# Side-chain replacements in a minibinder against LolA

The starting design is a helical minibinder of 66 residues, modelled against the outer membrane lipoprotein carrier protein LolA from Sulfurimonas.

Target sequence: MKHIFTLLLSFSLSFASFDNLNSFEADFTQSVTDDKNKSLVYKGHIIASKPQNAVWNYIQPIKKDVYINRFNVTVIEPEIEQVIIRKIDASLDFFNMIQNAKEIEKDKYEANYKESKFTITTNNKIIKSISYIDEFENKVKIVFNNQKQNEEINKEIFVPKYPLEFDIIRD

Starting binder: MTEEERKELLREFKRAAFSGDKEKLKDLFERIKKKGYSFSELFKHYFSLIYLPKEMKPYLKKFLKE

This is the structural model for those sequences.
Amino acid sequence: MKHIFTLLLSFSLSFASFDNLNSFEADFTQSVTDDKNKSLVYKGHIIASKPQNAVWNYIQPIKKDVYINRFNVTVIEPEIEQVIIRKIDASLDFFNMIQNAKEIEKDKYEANYKESKFTITTNNKIIKSISYIDEFENKVKIVFNNQKQNEEINKEIFVPKYPLEFDIIRD
Amino acid sequence: MTEEERKELLREFKRAAFSGDKEKLKDLFERIKKKGYSFSELFKHYFSLIYLPKEMKPYLKKFLKE
């Protein structure tokens, strides 16, 4: 009798890490470090909302907007007047990076999505950073500030907008 | 190199990379090298490689290191 109840308790602990997070907004600093320890640092703003919507606005050192939904990624690069529209896996979405995350120590989580492993850190249950190794073996770390979790988001922000005279590239 | 020339080279690079046109990429690298510039130094901020065709990633990786 007692052993059955112990097993049920263990199962429920692994289920709940970030399942109640439905929206996220933050400033970010992203570092990309290559195998020679050279780093590139980017700053911007993220807004993400279930189901499956995100926009990453890169502000420095380059301007780039990345819109992600269930079916498409739209990358807008105004400085070169170019738009890339690509049907890709939703693995780029913020919520895919944190789904099924398991706490491995206080304020530190690991998640797996497809072939990628993500390390998530928190401060008082607020997501502080996400890190992973990309397909080029670069170390990627994204640090968040001014985080807002589960606040109301205007869904119109997820609609990509760009001048039609831009060079539009579709796969 | 002017800013407008740099932007046009970047547009050429992105178009060739997404179309899988290795001949155009080779020509682009040679033109940049002939002008005395490094491909990686010119374009290091524009390598969002997660949107490239899967087969182009290993090919481009060697150009990023040179």
């Amino acid at each position: 009798m007692k052993h059955i109840f112990t097993l049920l308790l263990s199962f429920s602990l692994s289920f709940a890490s970030f399942d109640n997070l439905n929206s996220f907004e933050a400033d970010f600093t992203q570092s990309v470090t290559d195998d020679k320890n050279k780093s590139l640092v980017y700053k911007g703003h993220i807004i993400a909302s279930k189901p499956q919507n995100a926009v990453w606005n890169y502000i420095q050192p380059i301007k780039k907007d990345v819109y992600i939904n269930r079916f498409n990624v739209t990358v807008i690069e105004p400085e070169i007047e170019q738009v890339i529209i690509r049907k890709i896996d939703a693995s780029l979405d913020f919520f895919n990076m944190i789904q099924n995350a398991k706490e491995i120590e206080k304020d530190k989580y690991e998640a797996n999505y497809k072939e990628s492993k993500f390390t998530i850190t928190t401060n008082n249950k607020i997501i502080k950073s996400i890190s992973y190794i990309d397909e080029f073996e670069n170390k990627v770390k994204i640090v968040f500030n001014n985080q807002k979790q589960n606040e109301e988001i205007n869904k119109e922000i997820f609609v990509p907008k760009y001048p039609l005279e831009f060079d539009i590239i579709r796969d | 190199m002017t800013e407008e020339e740099r932007k046009e080279l970047l547009r050429e690079f992105k178009r060739a990379a997404f179309s899988g046109d290795k001949e155009k990429l080779k020509d682009l690298f040679e033109r940049i090298k002939k002008k005395g510039y490094s491909f990686s130094e010119l374009f290091k901020h524009y390598f969002s490689l997660i949107y490239l065709p899967k087969e182009m990633k290993p090919y481009l990786k060697k150009f990023l290191k040179e």

The binder's first helix lies across the target's strands, with Lys14 and Arg15 pairing with target Glu77 and Asp167. Binder Tyr51, in helix 4, occupies a hydrophobic patch, while helix 5 meets the target loop carrying Glu135 and Phe136. All structures and binding effects described here are computed, not measured.

## Y51F

The binder carrying Y51F is predicted to outperform the starting design and becomes the running best. Binder Tyr51 rests against target Val66, Val73, Val75, Ile88 and Leu92. Phenylalanine keeps the valine contacts and the backbone hydrogen bond to target Arg86, but leaves Ile88 and Leu92. The gain plausibly comes from removing a hydroxyl from nonpolar surroundings.

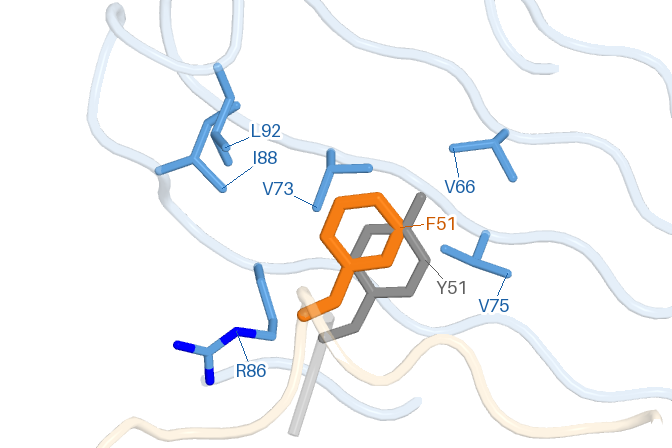
Y51F near target Val66, Val73, Val75 and Arg86, with the old side chain gray, the new one orange and target residues blue. The close-ups each come from a single predicted structure, whose polar contacts are dashed; a bond that most other predictions lack is treated as absent in the text.

## F18V

The F18V variant is expected to bind about as strongly as the running best and is not retained. Binder Phe18, in helix 1, contacts target Ile84 and Arg86; valine keeps Ile84 and exchanges Arg86 for Ile169. A smaller hydrophobic group apparently suffices.

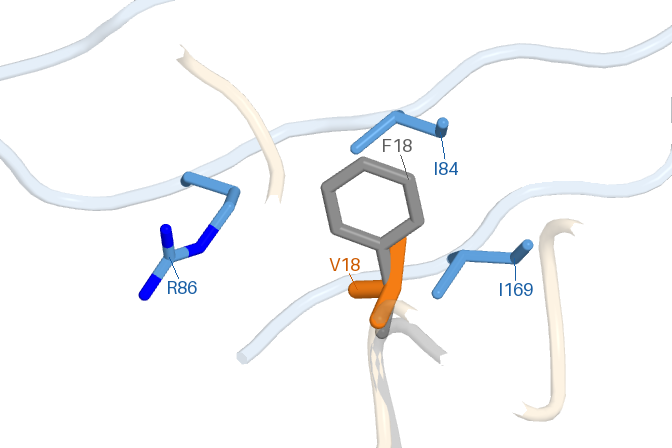
F18V beside target Ile84, Arg86 and Ile169.

## Y46R

The computed verdict on Y46R is essentially unchanged binding, so tyrosine stays. From a binder loop, Tyr46 lies against target Ile62 and hydrogen-bonds to Glu79. Arginine gives up both for a salt bridge with target Asp34, which may offset the loss.

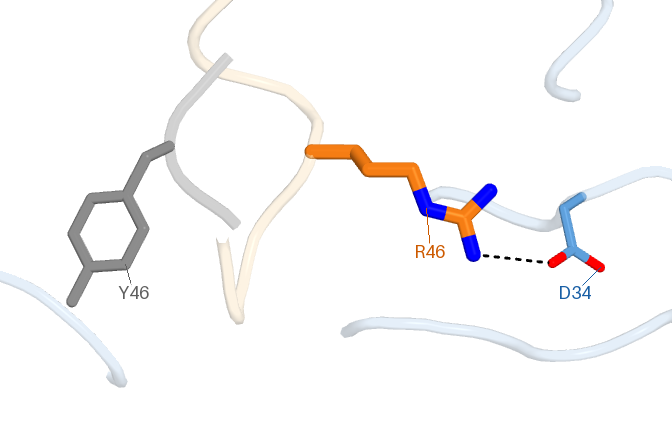
Y46R and target Asp34, with the old binder laid onto the new pose.

## H45N

With H45N, the modelled association seems to hold, and the running best stands. Binder His45, in the same loop, packs against target Leu40 and Ile62. The smaller asparagine only grazes these residues, along with Tyr42 and Pro61, suggesting that the histidine's packing contributes little at this stage.

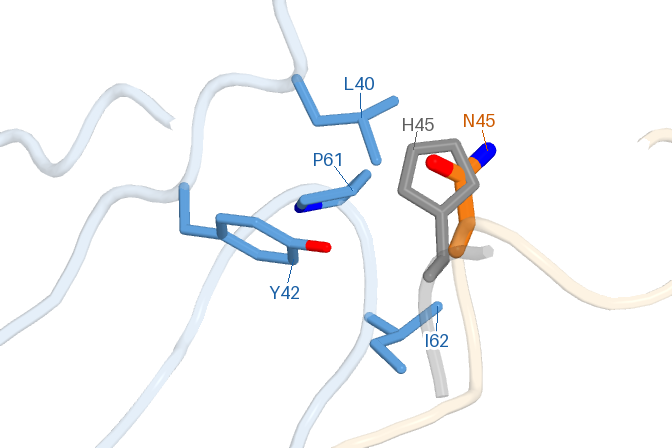
H45N near target Leu40, Tyr42, Pro61 and Ile62.

## L52V

The binder with L52V roughly matches the running best in predicted binding and is set aside. Binder Leu52, in the loop after helix 4, only brushes target Arg86 and Phe136. Valine makes no persistent contact, a loss this design seems to tolerate.

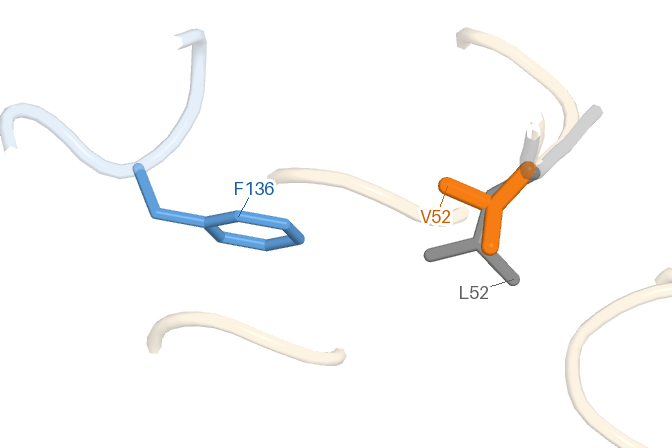
L52V with target Phe136.

## K57D

The K57D variant is predicted to bind far less strongly than the running best and is rejected. Binder Lys57, in helix 5, forms a salt bridge with target Glu135. Aspartate would remove that pairing and bring like charges together. This explanation is an inference, since the variant yields no reliable pose.

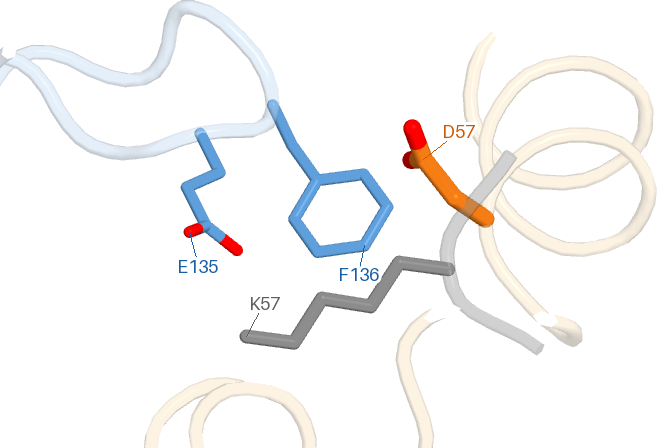
K57D near target Glu135 and Phe136, with the variant laid onto the earlier design's pose.

## R11T+P53D

The verdict on R11T+P53D is reduced predicted binding, and neither replacement is kept. Binder Arg11, in helix 1, packs against target Ile80 and Gln82 and forms hydrogen bonds with both, while the binder's loop residue Pro53 rests on target Arg86. Threonine lacks arginine's reach, and aspartate could loosen a loop that proline restrains. The variant's placement is uncertain, and the two effects cannot be separated.

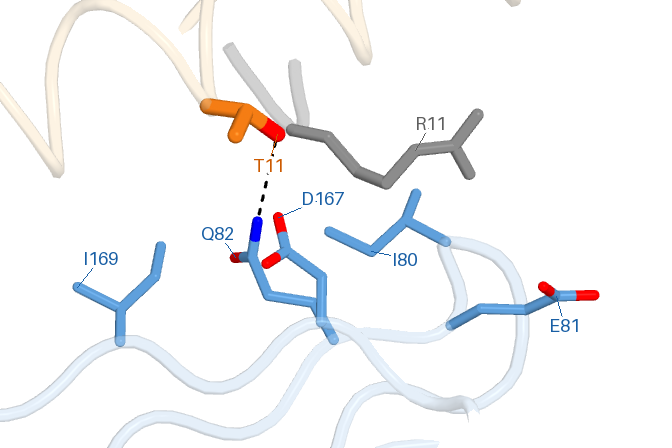
R11T near target Ile80, Glu81, Gln82 and Asp167.

## R11V+R15Y

With R11V+R15Y, the modelled association deteriorates sharply, so both arginines stay. Binder Arg15 pairs with target Asp167, hydrogen-bonds to the Ile168 backbone and lies against Ile169. Removing it together with Arg11 strips helix 1 of long, positively charged hydrogen-bond donors facing an acidic site. That may explain the loss, although no dependable pose emerges and neither replacement is tested alone.

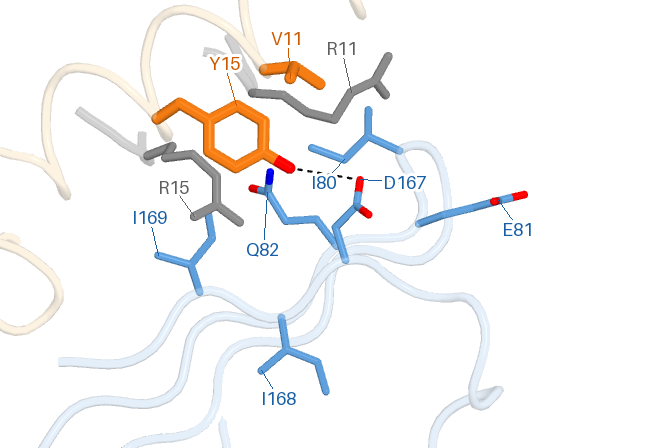
R11V+R15Y near target Ile80, Gln82, Asp167, Ile168 and Ile169.

## K14F+L52M

The binder carrying K14F+L52M is predicted to underperform the running best and is discarded. Binder Phe14 packs against target Ile80 but cannot reproduce the lysine's salt bridge with Glu77. Binder Met52 remains marginal, just reaching target Arg86. A new salt bridge from binder Lys61 to target Glu137 does not make up the difference. The lost charge at position 14 is a plausible cause, but this pair cannot establish it.

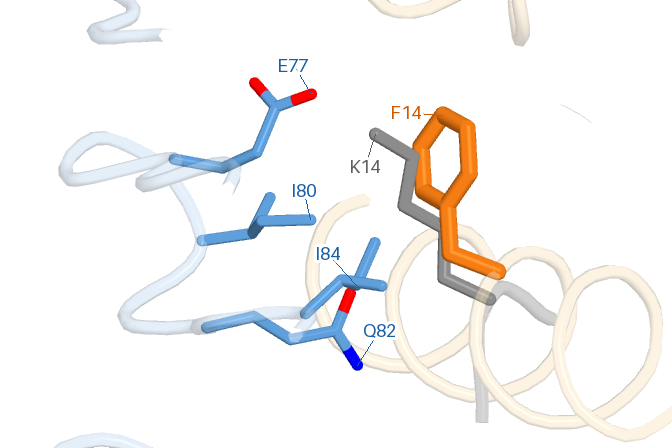
K14F near target Glu77, Ile80, Gln82 and Ile84.

## F18L

The F18L variant is computed to bind about as strongly as the running best, which remains in place. Like valine, leucine at binder position 18 contacts target Ile84 and Ile169 and leaves Arg86. Both results suggest that an aromatic ring is unnecessary here.

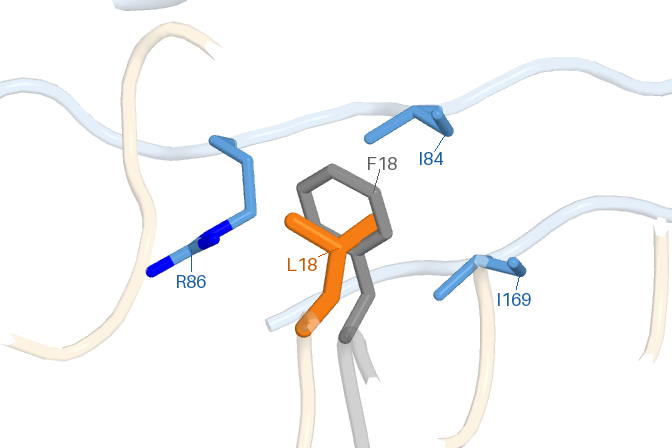
F18L beside target Ile84, Arg86 and Ile169.

## S48D

The computed verdict on S48D is improved binding, and this variant becomes the running best. Binder Ser48, in helix 4, makes only glancing contact with target Lys64. Aspartate packs against target Val75, and binder Phe51 reaches target Leu92, while binder Tyr46 loses its contacts with target Ile62 and Glu79. These changes do not clearly explain the gain, though a negative charge may suit the nearby Lys64.

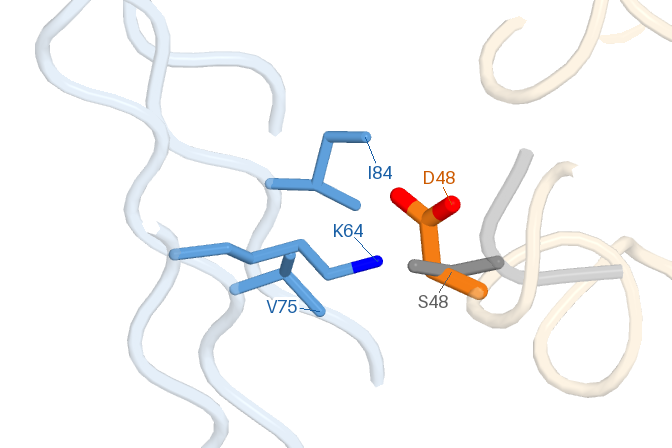
S48D near target Lys64, Val75 and Ile84.

## L10A+F47P

With L10A+F47P, the modelled association seems to improve, and both replacements join Y51F and S48D in the running best. In binder helix 1, Ala10 largely withdraws from target Ile80, which leucine packed against. At the start of helix 4, Pro47 keeps phenylalanine's contact with target Tyr58 and adds Tyr42.

Binder Arg11 and Lys44 gain hydrogen bonds to target Glu81 and Asn138, respectively, and binder His45 reaches target Val32. Proline often suits helix starts and aromatic neighbors, and smaller side chains may allow a closer fit, but neither replacement can be credited alone.

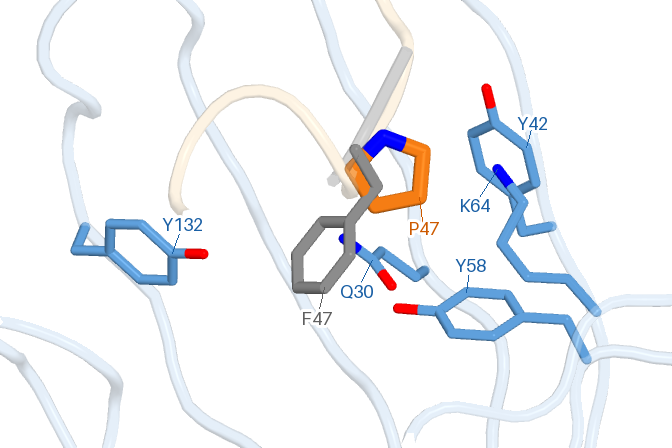
F47P near target Gln30, Tyr42, Tyr58, Lys64 and Tyr132.

## K14M

The binder carrying K14M falls far below the running best in predicted binding and is rejected. Binder Lys14 pairs with target Glu77 and packs against Ile84, though it also sits near the like-charged Lys64. Methionine only skims target Gln82, Ile84 and Ile169. Because it is similar in length but uncharged, this result and the earlier K14F+L52M loss point to the salt bridge as important.

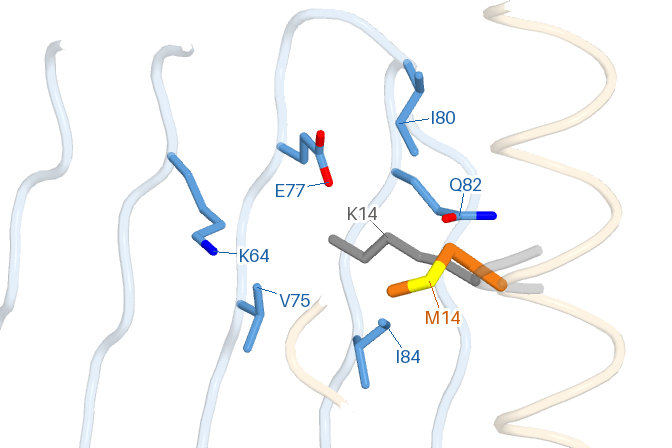
K14M near target Lys64, Glu77, Gln82 and Ile84.

## L52V with Y51F+S48D+L10A+F47P

In this background, the L52V variant is expected to bind far less strongly than the running best, so leucine stays. Binder Leu52 lightly touches target Arg86 and Phe136, and valine grazes only Phe136. The pose shifts, and binder Arg11 loses its hydrogen bond to the target Glu81 backbone. The slight contacts at position 52 do not explain so large a loss. Since the same replacement was neutral earlier, its effect appears to depend on the surrounding sequence.

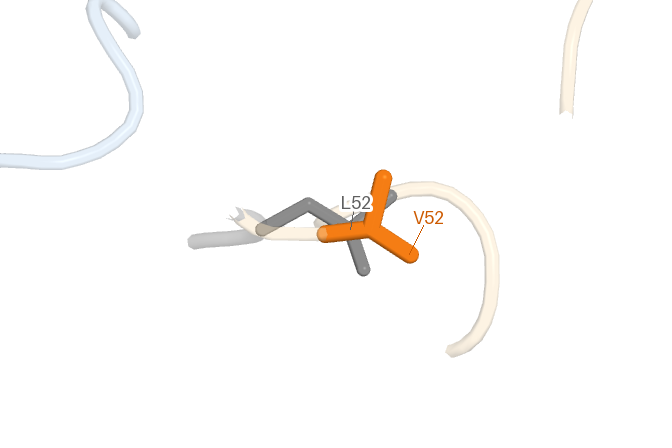
L52V with the old binder laid onto the new pose and no target residue close enough to be drawn.

## H45Y

The verdict on H45Y is little change in predicted binding, and histidine is retained. Binder His45 now packs against target Val32, Asp34 and Leu40 and hydrogen-bonds to Asp34, Lys38 and Tyr42. Tyrosine preserves most of this, exchanging the hydrogen bond to Lys38 for packing. Either polar ring seems to fit.

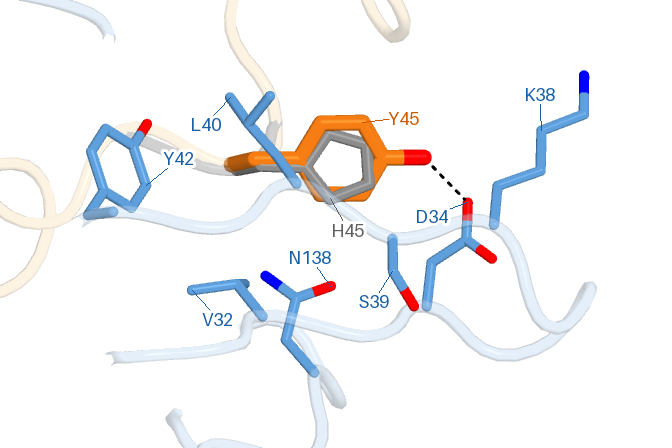
H45Y near target Val32, Asp34, Lys38, Leu40 and Tyr42.

## I50S

With I50S, the modelled association seems to deteriorate, and the running best is unchanged. Binder Ile50, in helix 4, has no consistent target contact, and serine scarcely reaches target Glu135. Hydrogen bonds from binder Lys44 to target Asn138 and from binder His45 to target Asp34 disappear. The effect may be indirect, with isoleucine supporting the binder's own structure.

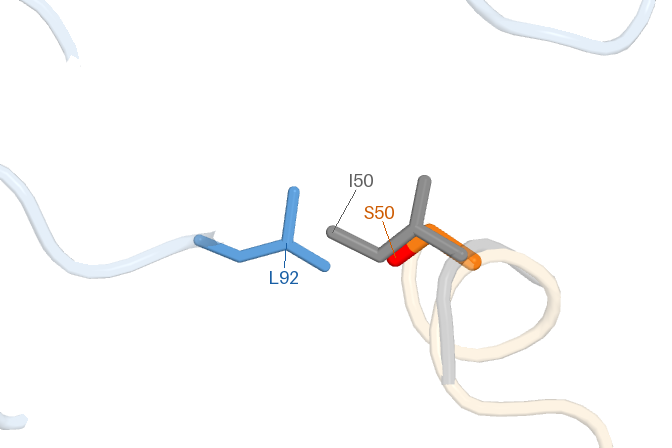
I50S with target Leu92.

## The resulting design

The overall best carries L10A+F47P+S48D+Y51F. It is predicted to bind far better than the starting design, and its interface is modelled with confidence.

Final binder: MTEEERKELAREFKRAAFSGDKEKLKDLFERIKKKGYSFSELFKHYPDLIFLPKEMKPYLKKFLKE

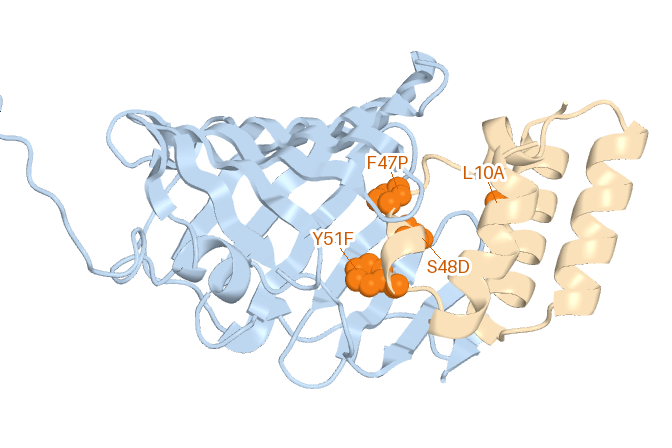
The final complex, with the target pale blue, the binder pale orange and the side chains that differ from the start shown as orange spheres.

## What this target wants from a binder

The predictions favor positive side chains facing the target's acidic residues: binder Lys14 at Glu77, Lys57 at Glu135, and Arg11 and Arg15 at Asp167. The evidence is clearest for the lysines, since the arginines are replaced only in paired edits.

In helix 4, they favor phenylalanine over tyrosine at binder position 51, against target Val66, Ile68, Val73 and Val75. They also favor binder Asp48, which pairs with target Lys64 in the final model, and Pro47 against target Tyr42 and Tyr58, supported only together with Ala10. Binder Leu49, Leu60 and Leu64 pack around target Phe136 but are untested.

Binder position 18 accepts hydrophobic residues of several sizes, and positions 45 and 46 tolerate the replacements tried. The predictions argue against removing or reversing the positive charges of binder Lys14 and Lys57, and against shrinking binder Ile50 or Leu52 in the final design merely because they make little contact with the target.